The surface that this antibody Fv covered was a stretch of loop and the helix after it, on a DsrE/DsrF-like family protein from Pseudomonadota. The loop offered prolines, exposed backbone and a lysine beside an aspartate, while the helix offered glutamines and another lysine. Every structure and binding outcome here was computed, and none was tested by experiment.

The target sequence: MKKLLTTSVLAVALMSPMMVSASEAVDKVLITLTSSEQQTRGMAMVLGNMMQAKGAKVSVLLCDTAGDMALKGHTSEPLKPKDVTPEQLMQKLISGGAKVDVCALYLPNKGVGTDALLSGIGAAKPPVMAAALIDADTRVFNF

The starting binder: VH: EVTLKESGPALVKPTQTLTLTCTFSGFSLGAVLVRVGWIRQPPGKALEWLANIDAKDYKSYNPSLKNRLTISKDTSKNQVVLTMTNMDPVDTATYYCAREHDFKFDVWGQGTMVTVSS VL: DIQMTQSPSSLSASVGDRVTITCLASEDIYGLLAWYQQKPGKAPKLLIYAASKLQSGVPSRFSGSGSGTDYTLTISSLQPEDFATYYCQQGWASPTTFGGGTKVEIK

Structure prediction before any mutation:
């Protein structure tokens, strides 16, 4: 009886720490984007795409004037060096599985409904945004 | 099936304007990061990118040739048109149109040979 | 403009050989590199994109690696249909630019 109990406890203890390896976890990333500046929007989307390519699970919250990036028909100037817009990079990020939402205040203050948003973009709810911002396993970047 | 095909003259004289048409099918120009581009290749030499265009009419040109190039599209005909002015014998090349997706050329036309001589 | 330098300009190899081609960018291209195969009289065919990702329908004997300015195409066991010219292309900066090509010939 003592031999079986001692072996079982030792095996469980060794397996438990080794099964929880941080090196195999995919980092969760939340990008909050408020800037009206074209290069800031562009760089946020460049970094989002690069983090996704490295295996991170990327989410984006578009607040204030940056919510305009989510509107049907919105256009902006292409950025060097690739001659690409922040909106084009955002759509690449969505096609790779990223969740992109506008902040809860955007639609009512813009005076439009969800039908004005690009397909696949919704409005985040304040409790969901707050939970994401304080989640210990999520890195948050503000632009 | 995604296809692209170039059409235009095989022979032009120096100083003339070249007009090439790319007719494509099997994809939407409005898809994410999709463009149609033109690339040329002189006989026995490397590939040289010329221009591209997307669904929103954003255009980019090779800076070394930008004063000679114009790119346009006719979405109703699935066509992209390249115009190159003031042709010279050094412009003799095979001209390709290709689908650019996410900054690479994943489908190419068969190419059309353009010879510039008197 | 970003210059792409391929080496060697040509090589001779036998069926079954491991072949390695290098591409050097004049500045960092952040892994935005593609490889193309071209046979005489044919259009280029995409093999590798994003430095290491295999295009659909391309045999697994083709692989790509590298980062920064230095990139490599490897053919692990050369086949008769692999005798062709290979080009690299950077997608980081407009104008997109191609290497000078590497001709792989039968020994």
């Amino acid at each position: 009886m003592k031999k079986l109990l001692t072996t079982s406890v030792l095996a469980v203890a060794l397996m438990s720490p080794m099964m929880v390896s941080a090196s195999e976890a995919v980092d969760k990333v939340l990008i909050t984007l408020t800037s009206s500046e074209q290069q800031t929007r562009g760089m946020a989307m460049v970094l989002g795409n690069m983090m996704q390519a490295k295996g991170a699970k990327v989410s984006v919250l578009l607040c204030d004037t940056a919510g305009d990036m989510a509107l049907k028909g919105h256009t902006s100037e292409p950025l060097k060096p690739k001659d690409v817009t922040p909106e084009q990079l955002m759509q690449k990020l969505i096609s790779g599985g990223a969740k992109v939402d506008v902040c809860a205040l955007y639609l009512p203050n813009k005076g439009v409904g969800t039908d004005a948003l690009l397909s696949g973009i919704g409005a985040a709810k304040p409790p969901v945004m707050a939970a994401a911002l304080i989640d210990a396993d999520t890195r948050v970047f503000n632009f | 099936e995604v296809t692209l095909k170039e059409s235009g003259p095989a022979l032009v004289k120096p100083t003339q304007t070249l007009t090439l048409t790319c007719t494509f099918s099997g994809f939407s120009l409005g898809a994410v990061l999709v463009r149609v581009g033109w690339i040329r290749q002189p006989p026995g030499k490397a590939l040289e990118w010329l221009a591209n265009i997307d669904a929103k009419d954003y255009k980019s040109y090779n800076p070394s040739l930008k004063n000679r190039l114009t790119i346009s599209k006719d979405t109703s005909k699935n066509q992209v048109v390249l115009t190159m002015t003031n042709m010279d014998p050094v412009d003799t090349a095979t001209y390709y149109c290709a689908r650019e997706h996410d900054f690479k050329f994943d489908v190419w036309g068969q190419g059309t040979m353009v010879t510039v001589s008197s | 403009d970003i210059q792409m330098t391929q080496s060697p300009s040509s090589l001779s190899a036998s069926v079954g050989d491991r072949v390695t081609i290098t591409c050097l960018a004049s500045e960092d291209i952040y892994g935005l590199l593609a490889w193309y195969q071209q046979k005489p009289g044919k259009a280029p065919k995409l093999l590798i994109y994003a430095a290491s990702k295999l295009q659909s329908g391309v045999p697994s004997r083709f692989s790509g690696s590298g980062s920064g300015t230095d990139y490599t195409l490897t053919i692990s066991s050369l086949q008769p249909e692999d005798f062709a010219t290979y080009y690299c292309q950077q997608g980081w900066a407009s104008p997109t630019t191609f290497g000078g090509g590497t001709k792989v010939e039968i020994k």

Binder residues carry HC or LC, for heavy or light chain, and unprefixed residues are the target's. Numbering is sequential along each chain, with no antibody scheme applied.

At the start, HC Val32, HC Leu33, HC Asp54 and HC Asp102 met the helix. HC Lys56 and HC Tyr58 met the early part of the loop, while HC Arg35, HC Ser60, HC Phe103, LC Trp92 and LC Ser94 gathered around Pro81 to Val84. Each step was made on, and compared with, the best design so far, which we'll call the reference.

## Step 1: HC 35 and 58

With HC p.Arg35Tyr/p.Tyr58Gln, predicted binding worsened sharply. HC Arg35 had hydrogen-bonded to the backbone of Asp83, and HC Tyr58 to that of Ser76 while resting against Pro78 and Thr85. The variant could not be placed reliably, so its new contacts were unknown, and we kept the starting design.

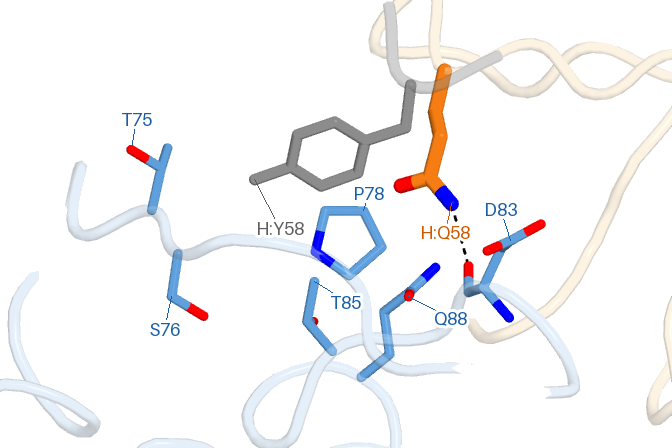
HC p.Tyr58Gln near Ser76, Pro78 and Thr85, with the old side chain gray, the new one orange and target residues blue. Throughout, dashed lines are the polar contacts of just the one model drawn; the text follows the consensus of the predictions, so the two can differ.

## Step 2: HC 102 and LC 30

For the HC p.Asp102Asn/LC p.Tyr30Ala variant, modelled binding strength shrank greatly. HC Asp102 had formed a salt bridge with Lys92, whereas LC Tyr30 had no consistent partner. Losing the charge was a plausible cause, but the mutations came together and yielded no dependable structure.

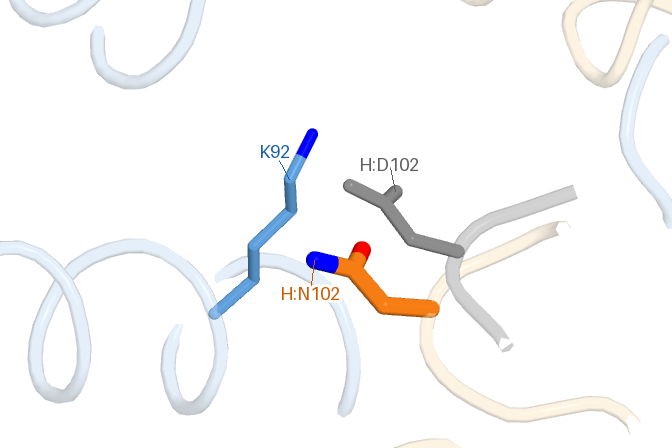
HC p.Asp102Asn beside the target's Lys92.

## Step 3: HC 60 and 102

Against the reference, the computed outcome for HC p.Ser60Thr/p.Asp102Pro was a heavy loss. HC Ser60 had hydrogen-bonded to Asp83. Threonine kept a hydroxyl but added a branch, while proline removed the charge facing Lys92 and constrained the backbone. With the pose uncertain, either could have mattered.

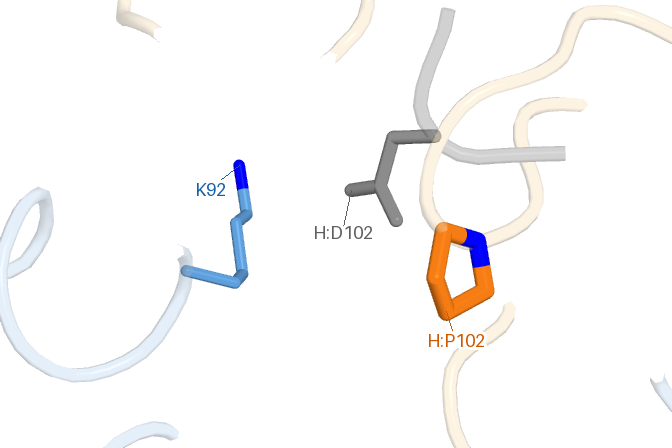
HC p.Asp102Pro, shown with Lys92.

## Step 4: HC 33 and 56

Given HC p.Leu33Gln/p.Lys56Ser, expected binding dropped steeply. HC Leu33 had leaned on Lys92, and HC Lys56 had hydrogen-bonded to the backbone of His74. A polar glutamine may have packed less well, and serine may have been too short, though no trustworthy complex emerged to show it.

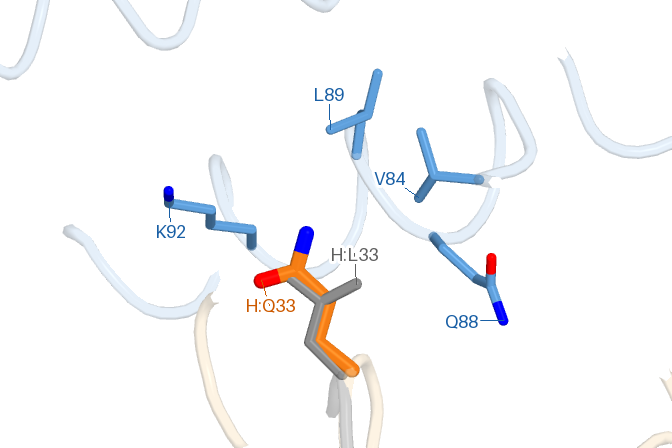
HC p.Leu33Gln overlaid on the reference pose, near Val84, Gln88 and Lys92.

## Step 5: HC 32 and 56

Modelling HC p.Val32Ala/p.Lys56Asp suggested far poorer binding. Alanine trimmed a side chain that had sat against Gln91 and Lys92, and aspartate removed the donor to the His74 backbone. The variant's placement was doubtful, and the two effects could not be separated.

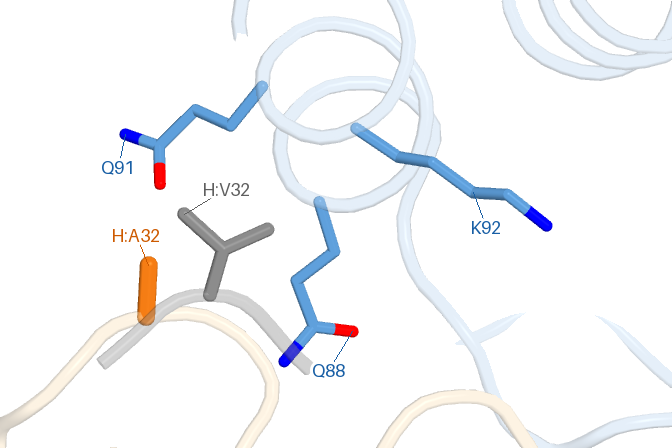
HC p.Val32Ala superimposed on the reference pose, with Gln88, Gln91 and Lys92.

## Step 6: LC 92

Grafting LC p.Trp92Tyr onto the reference left its predicted grip about unchanged. Tryptophan had covered Pro81 and Lys82, while tyrosine lay against Pro81 alone. Apparently a smaller aromatic ring on the proline was enough. With no clear gain, the mutation was set aside.

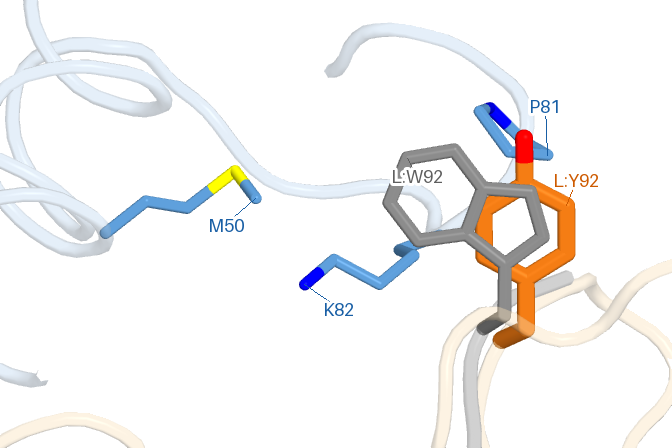
LC p.Trp92Tyr with Met50, Pro81 and Lys82.

## Step 7: HC 54 and LC 93

Computed binding with HC p.Asp54Pro/LC p.Ala93Val worsened greatly. HC Asp54 had hydrogen-bonded to Gln88, which a proline side chain could not do, and LC Ala93 had only grazed Pro81. Without a credible pose, we could not tell a lost bond from a distorted loop or crowding by valine.

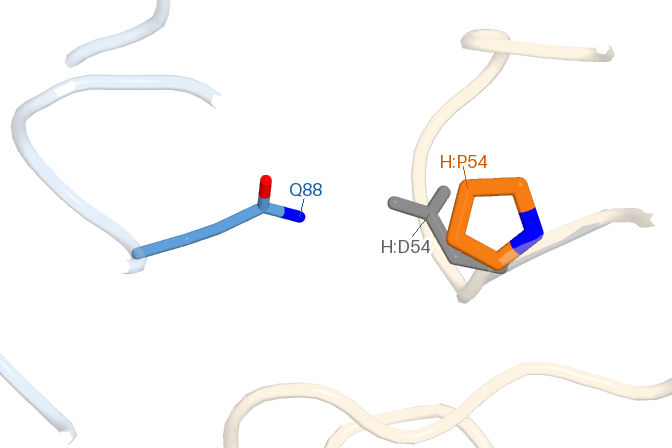
HC p.Asp54Pro laid over the reference pose, beside Gln88.

## Step 8: LC 94

For LC p.Ser94Met, predicted binding strength persisted at about the same level. The backbone-to-backbone hydrogen bond with Pro81 survived, while the hydrogen bond to Asp83 gave way to packing on that residue. Perhaps the main chain did most of the work here. The reference kept its serine.

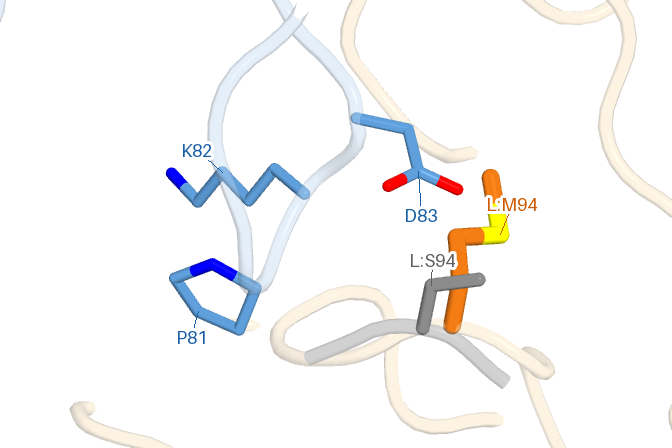
LC p.Ser94Met alongside Pro81, Lys82 and Asp83.

## Step 9: HC 60

The modelled outcome for HC p.Ser60Arg, relative to the reference, was a loss. Serine had hydrogen-bonded to Asp83, and you might have expected arginine to pair with that acid, but no reliable arrangement appeared. The site may have lacked room for so long a side chain.

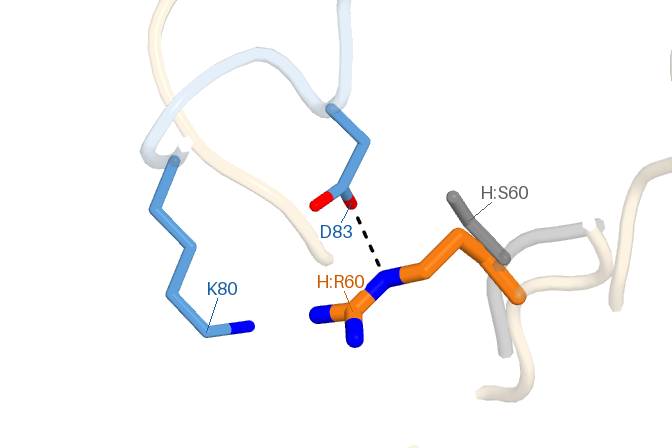
HC p.Ser60Arg near Lys80 and Asp83.

## Step 10: HC 60 and LC 91

With HC p.Ser60Gly/LC p.Gly91Thr, predicted binding fell a long way. Glycine removed the hydroxyl that had met Asp83, and threonine added bulk where LC Gly91 had just brushed Lys82. Both could also have altered backbone flexibility, and the complex was too uncertain to say which mattered.

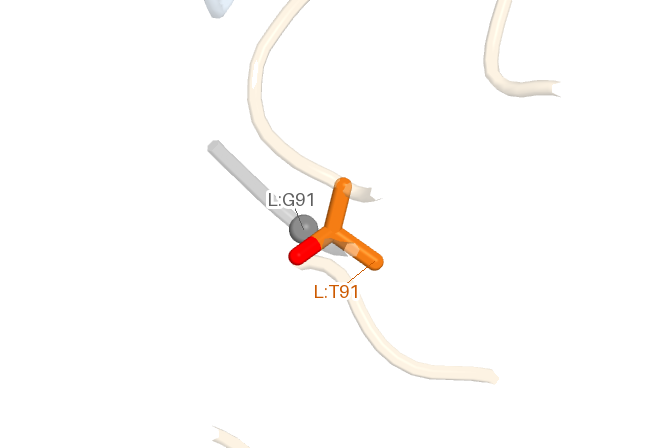
LC p.Gly91Thr, with no target residue near enough to draw.

## Step 11: LC 32

The calculation for LC p.Leu32Asp suggested better binding. Leucine had scarcely reached Lys82, whereas aspartate formed a salt bridge with it, and the backbone of LC Gly91 gained a hydrogen bond to the same lysine. The acid probably helped by holding that flexible, charged side chain among polar partners. This variant became the reference.

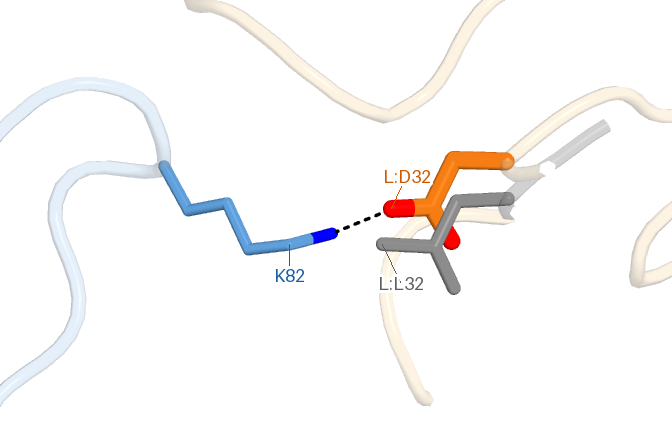
LC p.Leu32Asp beside Lys82.

## Step 12: HC 35 and LC 32

Adding HC p.Arg35Asn/LC p.Asp32Trp to the new reference greatly loosened its modelled grip. Tryptophan could not keep the salt bridge to Lys82, and asparagine probably lacked arginine's reach to the Asp83 backbone. No convincing pose confirmed either explanation, and the reference stood.

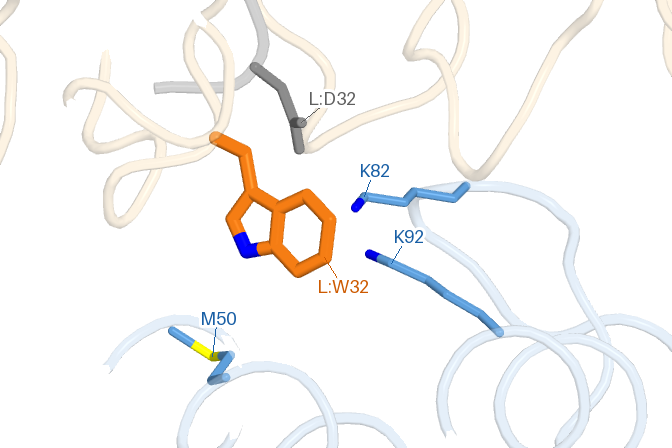
LC p.Asp32Trp with Met50, Lys82 and Lys92.

## Step 13: HC 58 and LC 92

Predicted binding with HC p.Tyr58His/LC p.Trp92Tyr improved. In the current reference, HC Tyr58 only rested on Pro78. Histidine kept that contact and hydrogen-bonded to Thr75 and the Ser76 backbone, while LC Tyr92 again covered Pro81 but not Lys82.

Because the LC mutation alone had been neutral in step 6, the compact, polar histidine ring was the likelier contributor, although it was never tested by itself. Both mutations were carried forward.

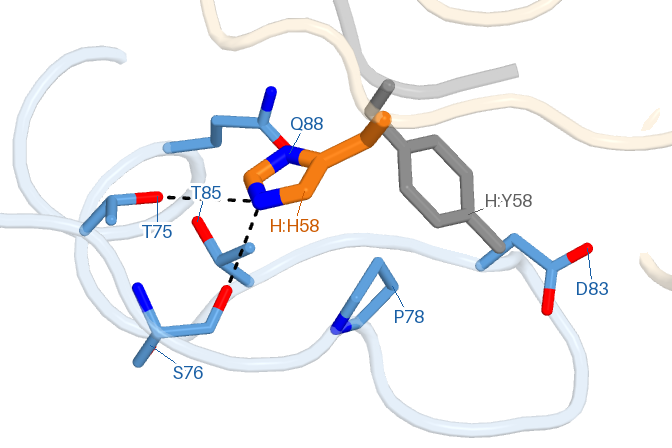
HC p.Tyr58His among Thr75, Ser76, Pro78 and Thr85.

## Step 14: HC 56 and LC 32

For HC p.Lys56Glu/LC p.Asp32Glu, computed binding strength grew. By now HC Lys56 only skimmed Gly73, His74 and Thr75, and its replacement settled against Thr75. LC Glu32 preserved the salt bridge to Lys82 with a longer side chain. The gain could have come from packing, reach or overall charge, and both mutations entered the reference.

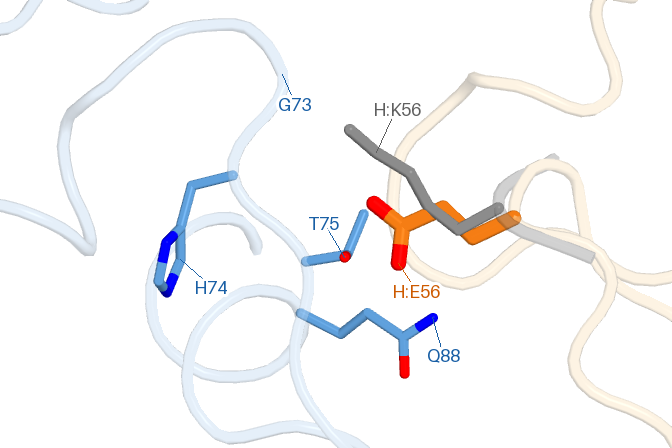
HC p.Lys56Glu near Gly73, His74 and Thr75.

## Step 15: HC 35 and 58

Compared with that reference, HC p.Arg35Asp/p.His58Thr gave a large predicted loss. HC Arg35 had been hydrogen-bonding to Gln88 and the Asp83 backbone, while HC His58 held the Ser76 backbone and Pro78. The variant found no reliable fit. A short acid near Asp83 and the removal of the ring on Pro78 were both plausible causes.

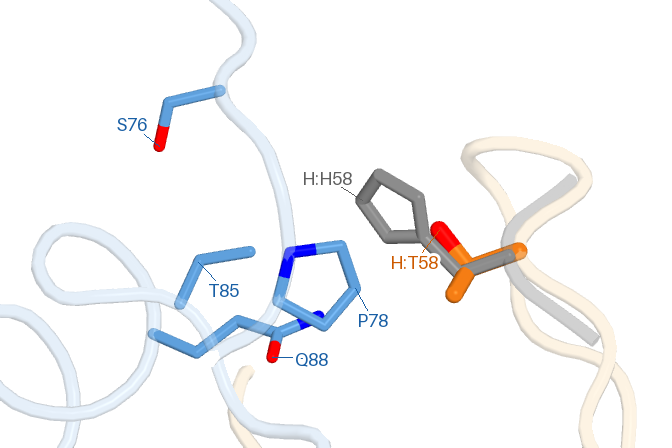
HC p.His58Thr placed on the reference pose, with Ser76, Pro78 and Thr85.

## Step 16: HC 33

Given HC p.Leu33Val, modelled binding dropped sharply. Valine still touched Gln88 and Lys92, as leucine had, but neighbouring HC Val32 lost its packing on Lys92. The shorter, beta-branched side chain may have shifted the binder's loop, though the contacts did not fully explain so large an effect. Leucine stayed.

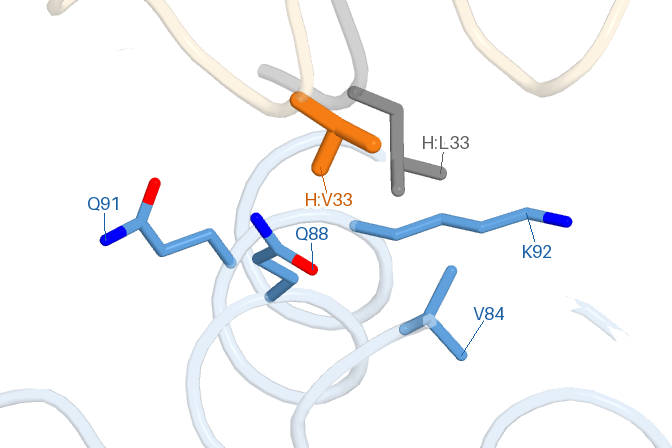
HC p.Leu33Val with Val84, Gln88, Gln91 and Lys92.

## Step 17: HC 102

Modelling HC p.Asp102Ser suggested poorer binding. The salt bridge to Lys92 disappeared, and serine found no lasting partner. Elsewhere, HC Arg35 lost its hydrogen bond to Gln88, while LC Glu32 gained packing on Lys82. This single mutation supported the idea that Lys92 needed an acidic partner, and the aspartate was retained.

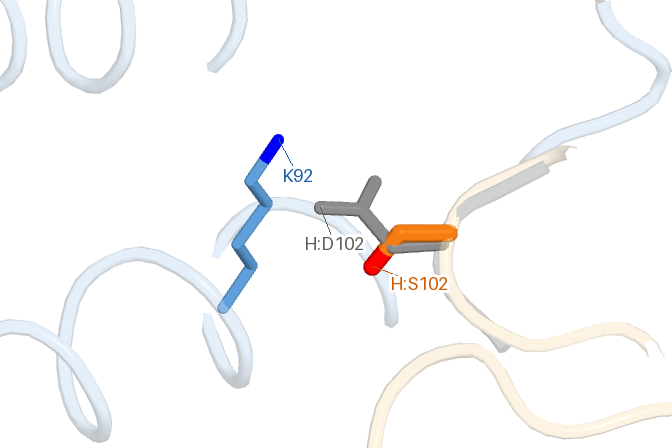
HC p.Asp102Ser, shown with Lys92.

## The design and its lessons

The best design overall came from step 14, and was predicted to bind far better than the start. It carried HC p.Lys56Glu/p.Tyr58His and LC p.Leu32Glu/p.Trp92Tyr, and its interface was modelled with confidence.

Its sequence: VH: EVTLKESGPALVKPTQTLTLTCTFSGFSLGAVLVRVGWIRQPPGKALEWLANIDAEDHKSYNPSLKNRLTISKDTSKNQVVLTMTNMDPVDTATYYCAREHDFKFDVWGQGTMVTVSS VL: DIQMTQSPSSLSASVGDRVTITCLASEDIYGELAWYQQKPGKAPKLLIYAASKLQSGVPSRFSGSGSGTDYTLTISSLQPEDFATYYCQQGYASPTTFGGGTKVEIK

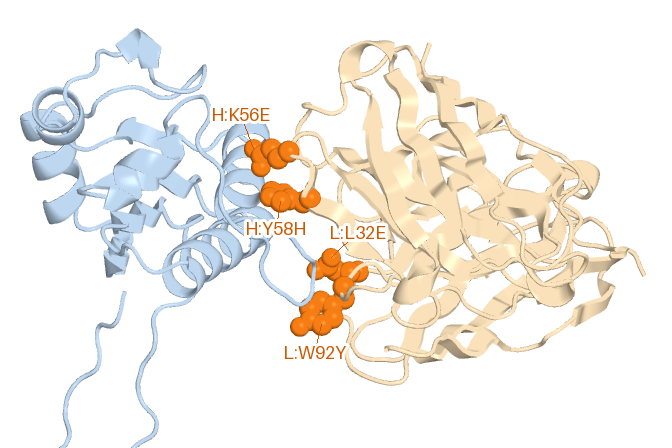
The whole final complex, with the target pale blue, the binder pale orange and side chains that differ from the start as orange spheres.

So what did this target want? Most clearly, the predictions favored an acid facing each of two lysines: aspartate or glutamate at LC 32 for Lys82, and aspartate at HC 102 for Lys92. Against the helix they favored leucine at HC 33. The best design also kept HC Val32 and HC Phe103 for packing, and HC Arg35, HC Asp54 and HC Ser60 for hydrogen bonds around Asp83 and Gln88, though of these only HC Ser60 was varied alone.

Along the loop, the favored design put rings against the prolines, HC His58 on Pro78 and LC Tyr92 on Pro81, with HC Glu56 against Thr75. LC 92 accepted either tyrosine or tryptophan, and LC 94 either serine or methionine. The predictions argued against valine at HC 33, arginine at HC 60 and removing the charge at HC 102. Less directly, since the evidence came from paired mutations, they also argued against replacing HC Arg35 or giving up the ring at HC 58.